Shaping a nanobody against a Bacteroidota acetyltransferase domain

The target is an N-acetyltransferase domain-containing protein from Bacteroidota, possibly one domain of a longer chain. The site combines its N-terminal stretch with nearby helices, mixing hydrophobic and charged side chains.

Target sequence: MKEEFLTIPLVKNETDHQYEITIDGSKAFITYRENPAMITLLHTEVEPALQGNGASTAVIEKTLDAIEQSGKKLNPLCPLVVAYIKRHPEWKRIVTEQSKSLD

Starting nanobody: QVQLQESGGGLVQAGGSLRLSCAASGYTSSILAMGWYRQAPGKEREFVAAITRSGTTNYADSVKGRFTISRDNAKNTVYLQMNSLKPEDTAVYYCAALLEGRFYFSYWGQGTQVTVSS

Modelled complex:
Amino acid sequence: MKEEFLTIPLVKNETDHQYEITIDGSKAFITYRENPAMITLLHTEVEPALQGNGASTAVIEKTLDAIEQSGKKLNPLCPLVVAYIKRHPEWKRIVTEQSKSLD
Amino acid sequence: QVQLQESGGGLVQAGGSLRLSCAASGYTSSILAMGWYRQAPGKEREFVAAITRSGTTNYADSVKGRFTISRDNAKNTVYLQMNSLKPEDTAVYYCAALLEGRFYFSYWGQGTQVTVSS
Repeated sequence: MKEEFLTIPLVKNETDHQYEITIDGSKAFITYRENPAMITLLHTEVEPALQGNGASTAVIEKTLDAIEQSGKKLNPLCPLVVAYIKRHPEWKRIVTEQSKSLD
Repeated sequence: QVQLQESGGGLVQAGGSLRLSCAASGYTSSILAMGWYRQAPGKEREFVAAITRSGTTNYADSVKGRFTISRDNAKNTVYLQMNSLKPEDTAVYYCAALLEGRFYFSYWGQGTQVTVSS
């Protein structure tokens, strides 16, 4: 994660069902579904002003950390999250058993 | 293994100023950023300000222009200068640390009360 993103708070928006960060009025976010044991990450979107500056990586990393701290397991359906976990396989520690076959 | 100690809270009149301090001790080399959150009665904890080791800052919109965060790296201490205080700023202020291996603030001090009277 770039240093500039360290100070940016992660918001769990329960109305719109997304984890999000906001930088200078522009948003990067990951939509989710949730049950008591698991959070499923569905879709990642980065508004145009934030494209190419590492904001998708930042929101993914913050979201994975937040899910781990919640004690829930991850079901990663979002392609960007899947690709991130392939590059950082240590995050498989929070992935549900049915999803651990990420290739 | 990191300890955070807040100080500087108290009672102040509206329009006044306070300076909060948070001293970090223990394994302080693991601290990537420090900051402040606050929680008013009946409300959720909210972000106030943060600063990285290199001095990059971020502020909540509600405090921009009134609050200034700063850091003394030699003392492992961050400061929050709070000017033009309003009754809405009344809260318990928590020092927070972002530790190595983490990606958001998850380590907290015990908090210091700030009360702004009209």

All structures and changes in binding here are computed predictions, and none has been checked by experiment. Residues are numbered sequentially along each chain, without an antibody numbering scheme. Every mutation is in the binder, and each step starts from the best design so far.

Step 1. Problem: What happens with serine in place of Thr52, tyrosine in place of Phe103 and threonine in place of Ser106? In CDR2, Thr52 contacts target Glu3 and Leu6. In CDR3, Phe103 lies against target Met1, Glu61, Lys62, Asp65 and Trp91, while Ser106 has no steady partner.

Solution: Predicted affinity is essentially unchanged, so the starting design stays. Ser52 keeps a hydrogen bond to target Glu3 but loses Leu6, Tyr103 retains phenylalanine's partners, and Thr106 grazes target Gln69. These conservative mutations seem to preserve the important chemistry.

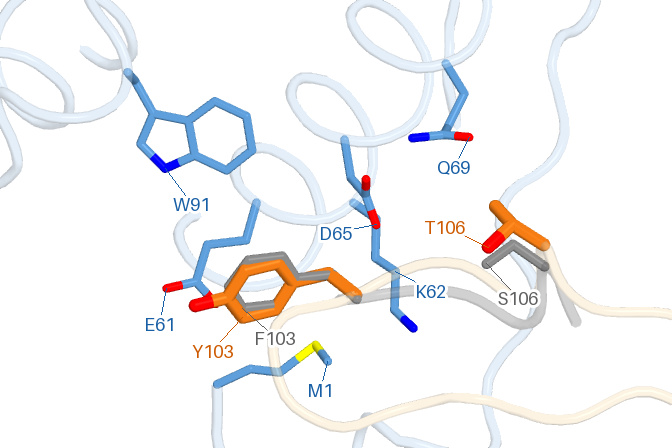
Tyrosine in place of Phe103 and threonine in place of Ser106, with old side chains gray, new ones orange and target residues, including Asp65 and Gln69, blue. Here and below, any dashes link polar atoms that lie close in one sampled model; the text follows the consensus of the predictions, so the two can differ.

Step 2. Problem: What about lysine in place of Arg53, leucine in place of Arg102 and aspartate in place of Tyr104? Arg53 in CDR2 brushes target Glu3. In CDR3, Arg102 forms a salt bridge with target Asp65, and Tyr104 rests against Asp65, Ala66 and Gln69.

Solution: Predicted affinity decreases. The salt bridge disappears, and Asp104 makes only a backbone hydrogen bond to target Asp65. Losing a positive charge and adding a negative one beside that acid probably hurts.

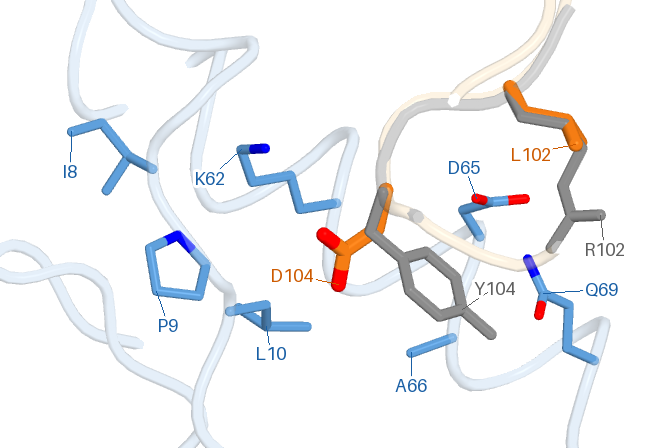
Aspartate in place of Tyr104 and leucine in place of Arg102, with target Asp65 and Gln69.

Step 3. Problem: How does the design fare with lysine in place of Arg53, serine in place of Thr57 and leucine in place of Phe103? Binder Arg53 and Thr57 skim target Glu3 and Thr7 respectively, while Phe103 reaches from target Met1 to Trp91.

Solution: There is a decrease in predicted affinity. Leu103 misses target Trp91, Lys53 has no steady partner, and Ser57 still skims Thr7. Binder Thr52 and Arg102 also lose some packing. The missing aromatic ring may matter, though it is not tested alone.

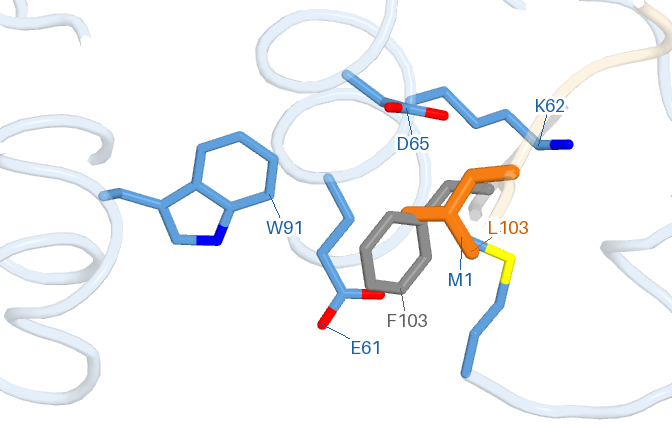
Leucine in place of Phe103, with target Met1, Glu61 and Trp91.

Step 4. Problem: What follows from asparagine in place of Thr57, lysine in place of Asn58 and serine in place of Arg102? In CDR2, Thr57 grazes target Thr7 and Asn58 hydrogen-bonds to its backbone. Arg102 pairs with target Asp65.

Solution: Predicted affinity decreases sharply. The complex cannot be modelled reliably, so there are no new contacts to interpret.

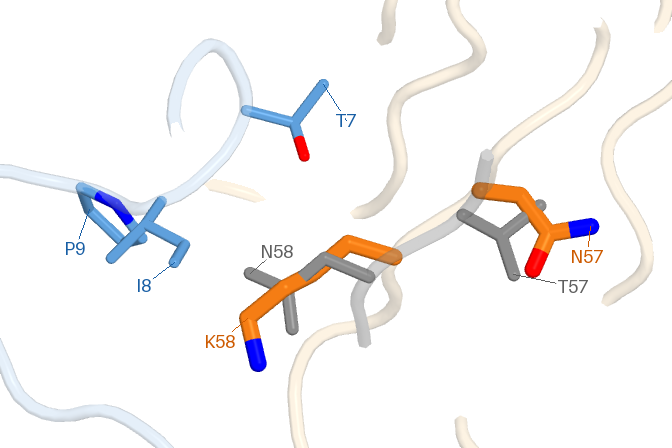
Lysine in place of Asn58 and asparagine in place of Thr57, with target Thr7, Ile8 and Pro9.

Step 5. Problem: What does serine in place of Asn58 do alone? The asparagine lies against target Thr7 and bonds to its backbone.

Solution: It decreases predicted affinity. Ser58 still contacts and hydrogen-bonds to target Thr7, but the backbone bond is gone, and binder Thr52 loses target Leu6. Serine may be too short to reproduce the amide's geometry.

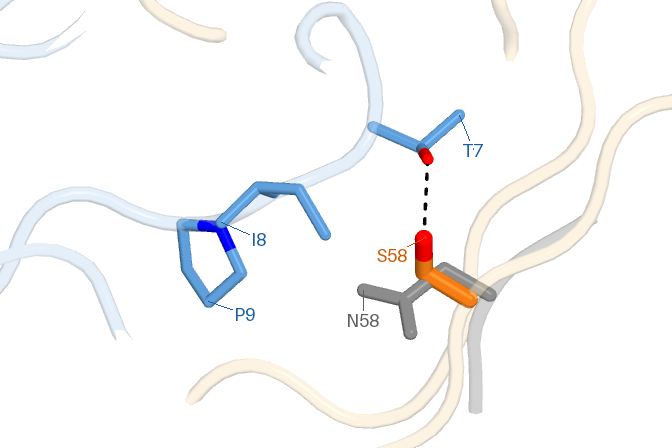
Serine in place of Asn58, with target Thr7, Ile8 and Pro9.

Step 6. Problem: What if CDR3 has glycine in place of Leu98, tyrosine in place of Phe103 and proline in place of Phe105? Leu98 rests on target Leu6, Phe105 brushes Leu6 and Thr7, and Phe103 occupies the target's Met1 and Trp91 patch.

Solution: Predicted affinity increases, making this the best design so far. The binder shifts, and Tyr103 now sits among target Met1, Phe5, Thr57, Ala58, Glu61 and Lys62. In CDR1, Leu32 and Ala33 reach target Leu6, while binder Thr52 leaves it and Arg102 loses its bridge to Asp65. Tyrosine brings no evident gain in step 1, so glycine and proline may reshape the loop to seat it differently.

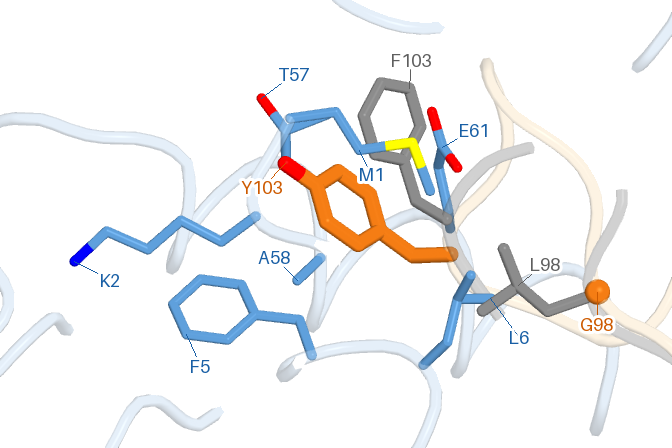
Tyrosine in place of Phe103 and glycine in place of Leu98, with target Phe5, Leu6 and Glu61 and the old binder overlaid on the new pose.

Step 7. Problem: What comes of histidine in place of Ser54, isoleucine in place of Asn58 and leucine in place of Gly98? Ser54 and Asn58 in CDR2 hydrogen-bond to target Glu3 and Thr7 respectively, and Gly98 grazes Leu6.

Solution: A large decrease in predicted affinity follows, with no dependable binding arrangement. Disrupting those hydrogen bonds is a plausible cause.

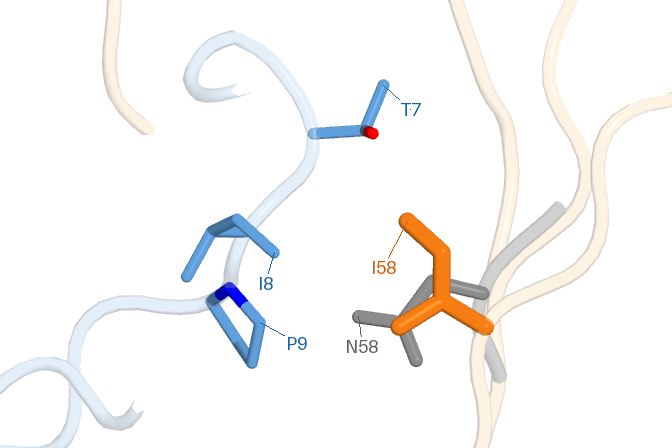
Isoleucine in place of Asn58, with target Thr7, Ile8 and Pro9.

Step 8. Problem: How about arginine in place of Leu32, methionine in place of Asn58 and isoleucine in place of Tyr103? Leu32 touches target Glu3 and Leu6, Asn58 holds Thr7, and Tyr103 fills the pocket around target Phe5.

Solution: Predicted affinity decreases greatly, and the binder's placement becomes uncertain. Every CDR changes at once, so no single mutation can take the blame.

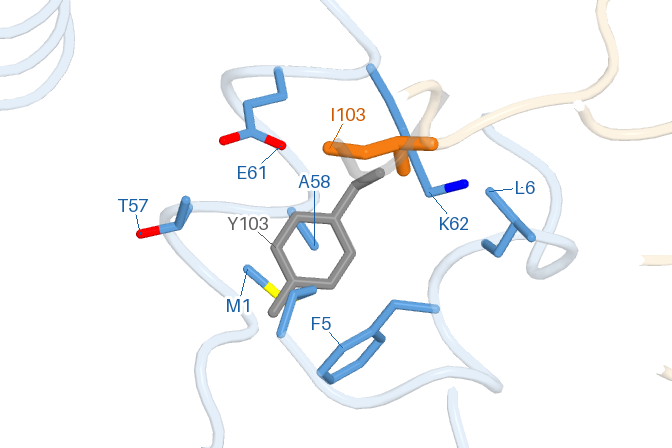
Isoleucine in place of Tyr103, with target Met1, Phe5 and Glu61.

Step 9. Problem: What results from proline in place of Ala33, valine in place of Ile51 and proline in place of Tyr103? Ala33 meets target Leu6, Ile51 in CDR2 skims Thr7, and Tyr103 bonds through its backbone to target Glu61 and Lys62.

Solution: Predicted affinity decreases steeply. Pro33 and Val51 keep their partners, but the binder moves and Pro103 loses target Phe5, Thr57 and Ala58. Proline lacks a backbone NH, which probably helps explain why those hydrogen bonds vanish too. New salt bridges from Arg102 to target Asp65 and Glu68 do not compensate.

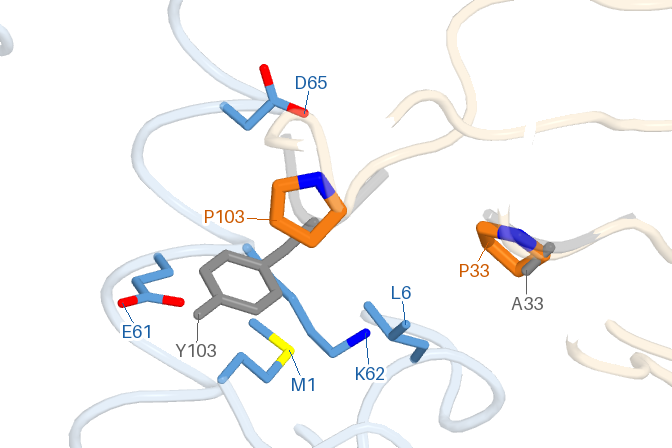
Proline in place of both Tyr103 and Ala33, with target Leu6, Glu61 and Lys62 and the old binder overlaid on the new pose.

Step 10. Problem: What is the effect of leucine in place of Ala50? This CDR2 residue sits against target Thr7.

Solution: Predicted affinity decreases. Leu50 keeps that contact and binder Leu32 gains target Met1, but Thr52 loses its hydrogen bond to target Glu3. The added bulk probably nudges CDR2 out of alignment.

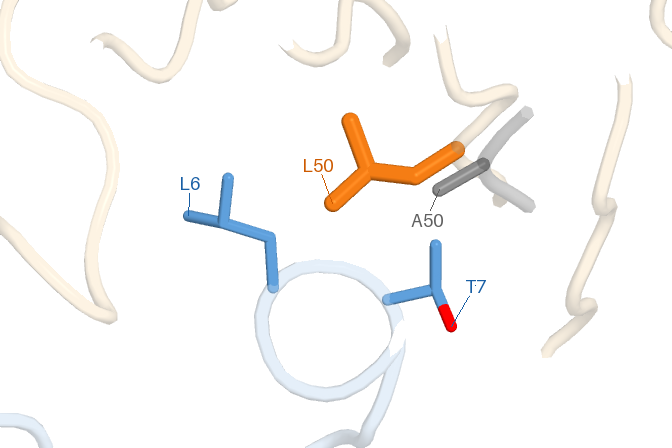
Leucine in place of Ala50, with target Leu6 and Thr7.

Step 11. Problem: What happens with tyrosine in place of Asn58, alanine in place of Gly98 and arginine in place of Tyr103? The old residues respectively hold target Thr7, brush Leu6 and fill the Phe5 pocket.

Solution: The decrease in predicted affinity is large, and no trustworthy complex emerges. Replacing both the amide and the pocket-filling ring may be responsible.

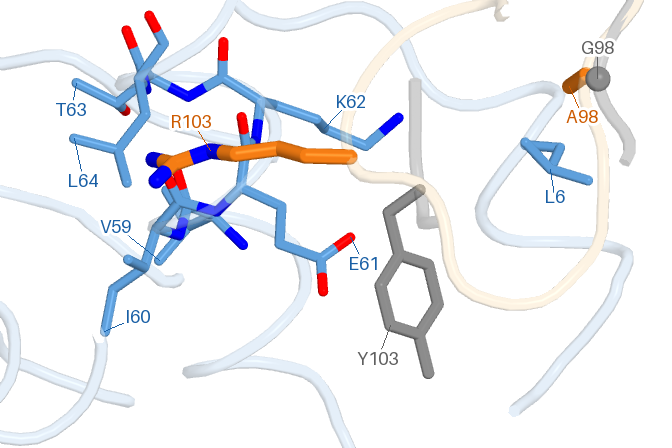
Arginine in place of Tyr103 and alanine in place of Gly98, overlaid on the earlier pose with target Leu6, Glu61 and Lys62.

Step 12. Problem: How does phenylalanine in place of Leu32 fare? The leucine lies against target Glu3 and Leu6.

Solution: Predicted affinity decreases sharply. Phe32 only grazes target Leu6, although framework Glu44 gains a salt bridge to target Lys12. Both side chains are hydrophobic, so the rigid ring's shape is the likely difficulty.

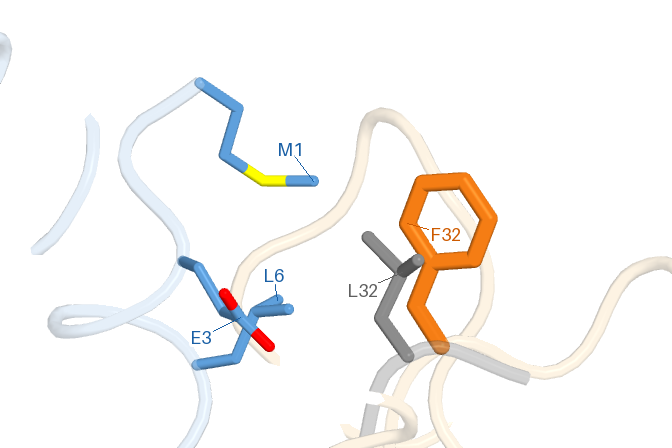
Phenylalanine in place of Leu32, with target Met1, Glu3 and Leu6.

Step 13. Problem: What about histidine in place of Thr56, valine in place of Asn58 and lysine in place of Tyr104? Thr56 in CDR2 touches target Glu4, Asn58 holds Thr7, and Tyr104 now covers target Glu61, Asp65 and Trp91.

Solution: These greatly decrease predicted affinity and leave the pose unresolved. Valine's side chain cannot hydrogen-bond and lysine has no aromatic face, and either could contribute.

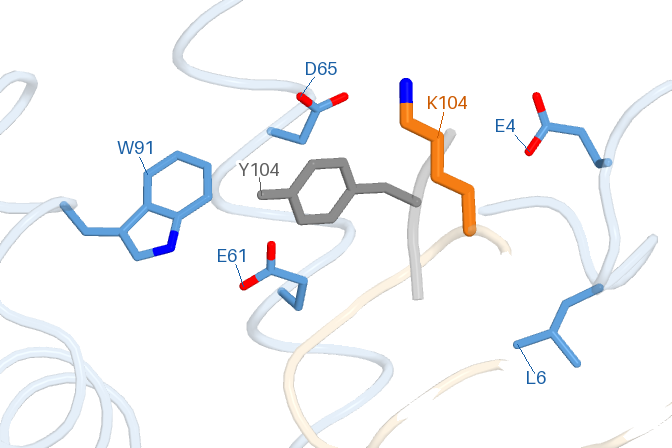
Lysine in place of Tyr104, with target Glu61, Asp65 and Trp91.

Step 14. Problem: What does phenylalanine in place of Tyr103 change? It removes just the hydroxyl from the ring lying among target Met1, Phe5 and Ala58.

Solution: Predicted affinity decreases. The packing partners and backbone hydrogen bonds remain, so the contacts do not explain the result. The hydroxyl may supply a subtle polar interaction.

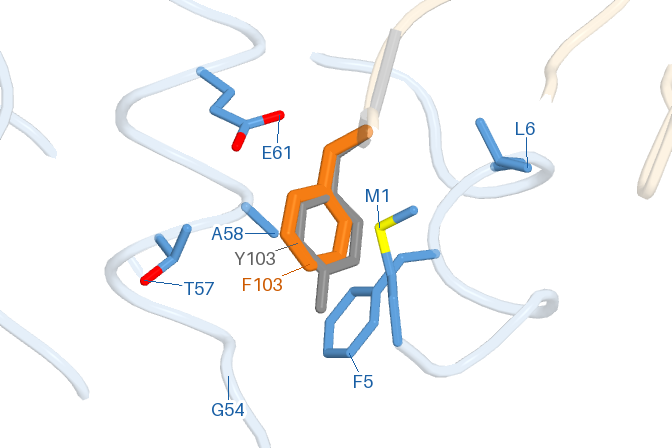
Phenylalanine in place of Tyr103, with target Met1, Phe5 and Ala58.

Step 15. Problem: What follows from glycine in place of Ala50, asparagine in place of Ser54 and arginine in place of Tyr104? Their present target partners are, respectively, Thr7, Glu3 and the patch of Glu61, Asp65 and Trp91.

Solution: Predicted affinity shows a large decrease. Arg104 forms a salt bridge with target Asp65 but approaches target Arg93, which probably repels it. Gly50 scarcely reaches target Thr7, and although Asn54 bonds to Glu3, binder Thr52 no longer does.

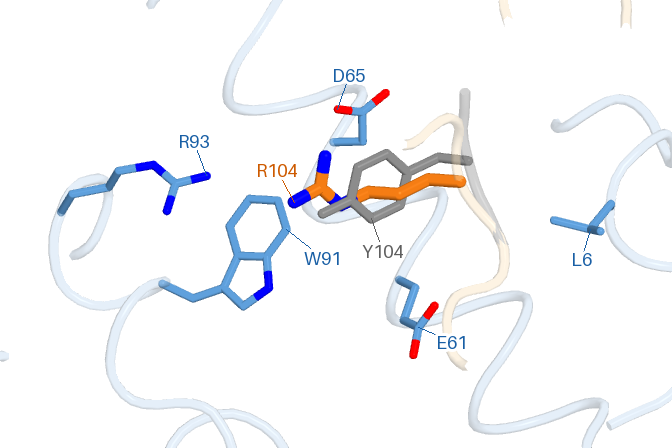
Arginine in place of Tyr104, with target Asp65, Trp91 and Arg93.

Step 16. Problem: What comes of glutamate in place of Thr52, glycine in place of Ser54 and glutamine in place of Tyr103? Thr52 and Ser54 hydrogen-bond to target Glu3, while Tyr103 occupies the Phe5 pocket.

Solution: Predicted affinity decreases steeply, without a reliable model of the complex. Removing hydroxyl donors and placing an acid beside target Glu3 is probably unfavorable, as is losing the ring.

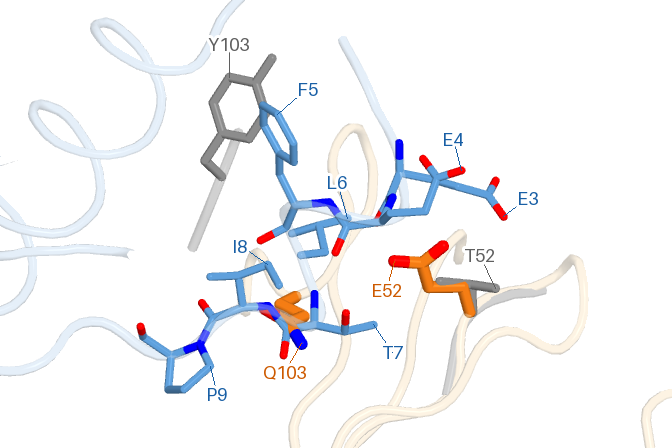
Glutamine in place of Tyr103 and glutamate in place of Thr52, overlaid on the earlier pose with target Glu3 through Pro9.

Step 17. Problem: What does alanine in place of Gly98 do alone? The glycine makes only glancing contact with target Leu6.

Solution: Predicted affinity increases, and this becomes the best design so far. Ala98 still just brushes target Leu6 and binder Leu32 loses Glu3, so the contacts do not explain the gain. Alanine may steady the loop, being less flexible than glycine. The decrease in step 11 therefore probably comes from the accompanying mutations.

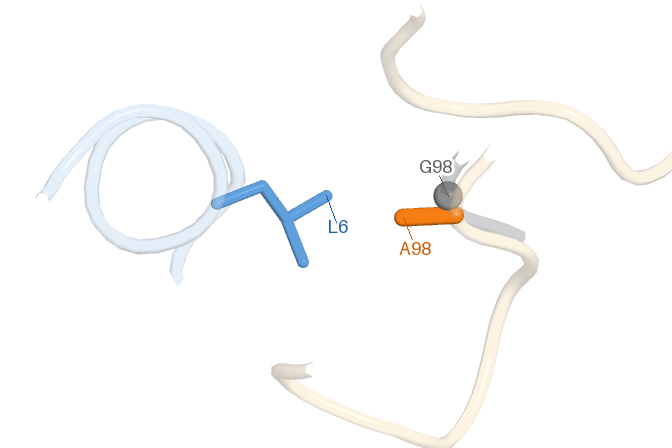
Alanine in place of Gly98, with target Leu6.

Step 18. Problem: How about phenylalanine in place of Leu32, valine in place of Ala50 and tyrosine in place of Arg102? Leu32 meets target Leu6, Ala50 meets Thr7, and Arg102 now forms a salt bridge with target Glu90.

Solution: Together they sharply decrease predicted affinity. Phe32 contacts target Met1, Glu3 and Leu6, and Val50 keeps Thr7, but Tyr102 makes only faint contacts. Added bulk and the lost bridge may outweigh new links from binder Glu44 and Thr56 to target Lys12 and Glu3.

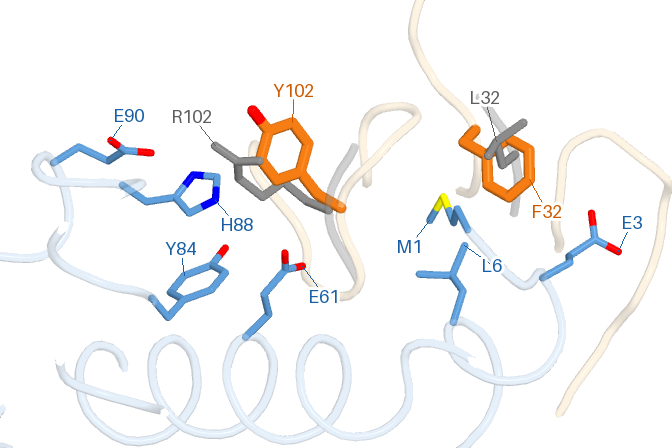
Phenylalanine in place of Leu32 and tyrosine in place of Arg102, with target Met1, Leu6 and Glu90.

Step 19. Problem: What does tyrosine in place of Arg102 do by itself? The arginine pairs with target Glu90.

Solution: Predicted affinity decreases. Tyr102 skims target Met1, Leu6, Glu61, Tyr84 and Glu90, and these light contacts apparently cannot replace a charge pair.

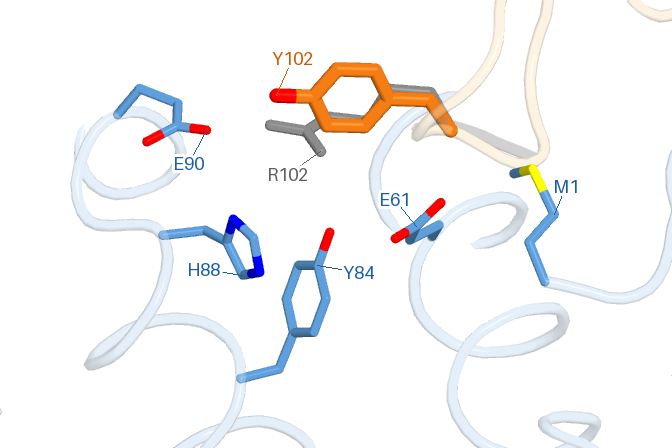
Tyrosine in place of Arg102, with target Tyr84, His88 and Glu90.

The best design overall comes from step 17. It carries alanine in place of Leu98, tyrosine in place of Phe103 and proline in place of Phe105, and its predicted affinity is far higher than the starting nanobody's. Its interface is modelled with confidence.

Final nanobody: QVQLQESGGGLVQAGGSLRLSCAASGYTSSILAMGWYRQAPGKEREFVAAITRSGTTNYADSVKGRFTISRDNAKNTVYLQMNSLKPEDTAVYYCAAALEGRYYPSYWGQGTQVTVSS

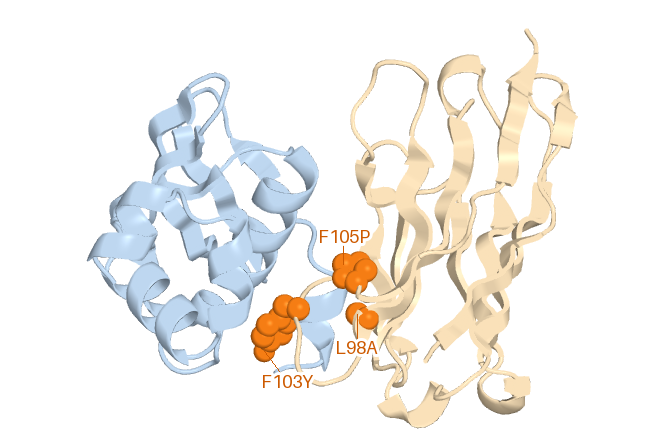
The final complex, with the target pale blue, the binder pale orange and side chains that differ from the start as orange spheres.

The predictions favor a binder that holds the target's N-terminal stretch with modestly sized side chains. Binder Leu32 and Ala33 cover target Leu6, Ala50 fits against Thr7, and framework Phe47 adds a ring against Pro9. The hydroxyls of binder Thr52 and Ser54 engage target Glu3, while Asn58 bonds to the backbone of target Thr7. Every variant lacking that asparagine has lower predicted affinity, though only serine is tested alone.

In CDR3, they favor tyrosine at 103, which fills the pocket around target Phe5 and, in the final model, hydrogen-bonds to the backbone of target Lys2. Alongside it belong an aromatic residue at 104 against target Trp91, a positive charge at 102 for target Glu90, and alanine over glycine at 98. Pro105 is carried along without a separate test. The predictions argue against extra bulk at binder positions 32 and 50 and, with less certainty because the mutations come in groups, against charged residues at 104 or nonaromatic ones at 103.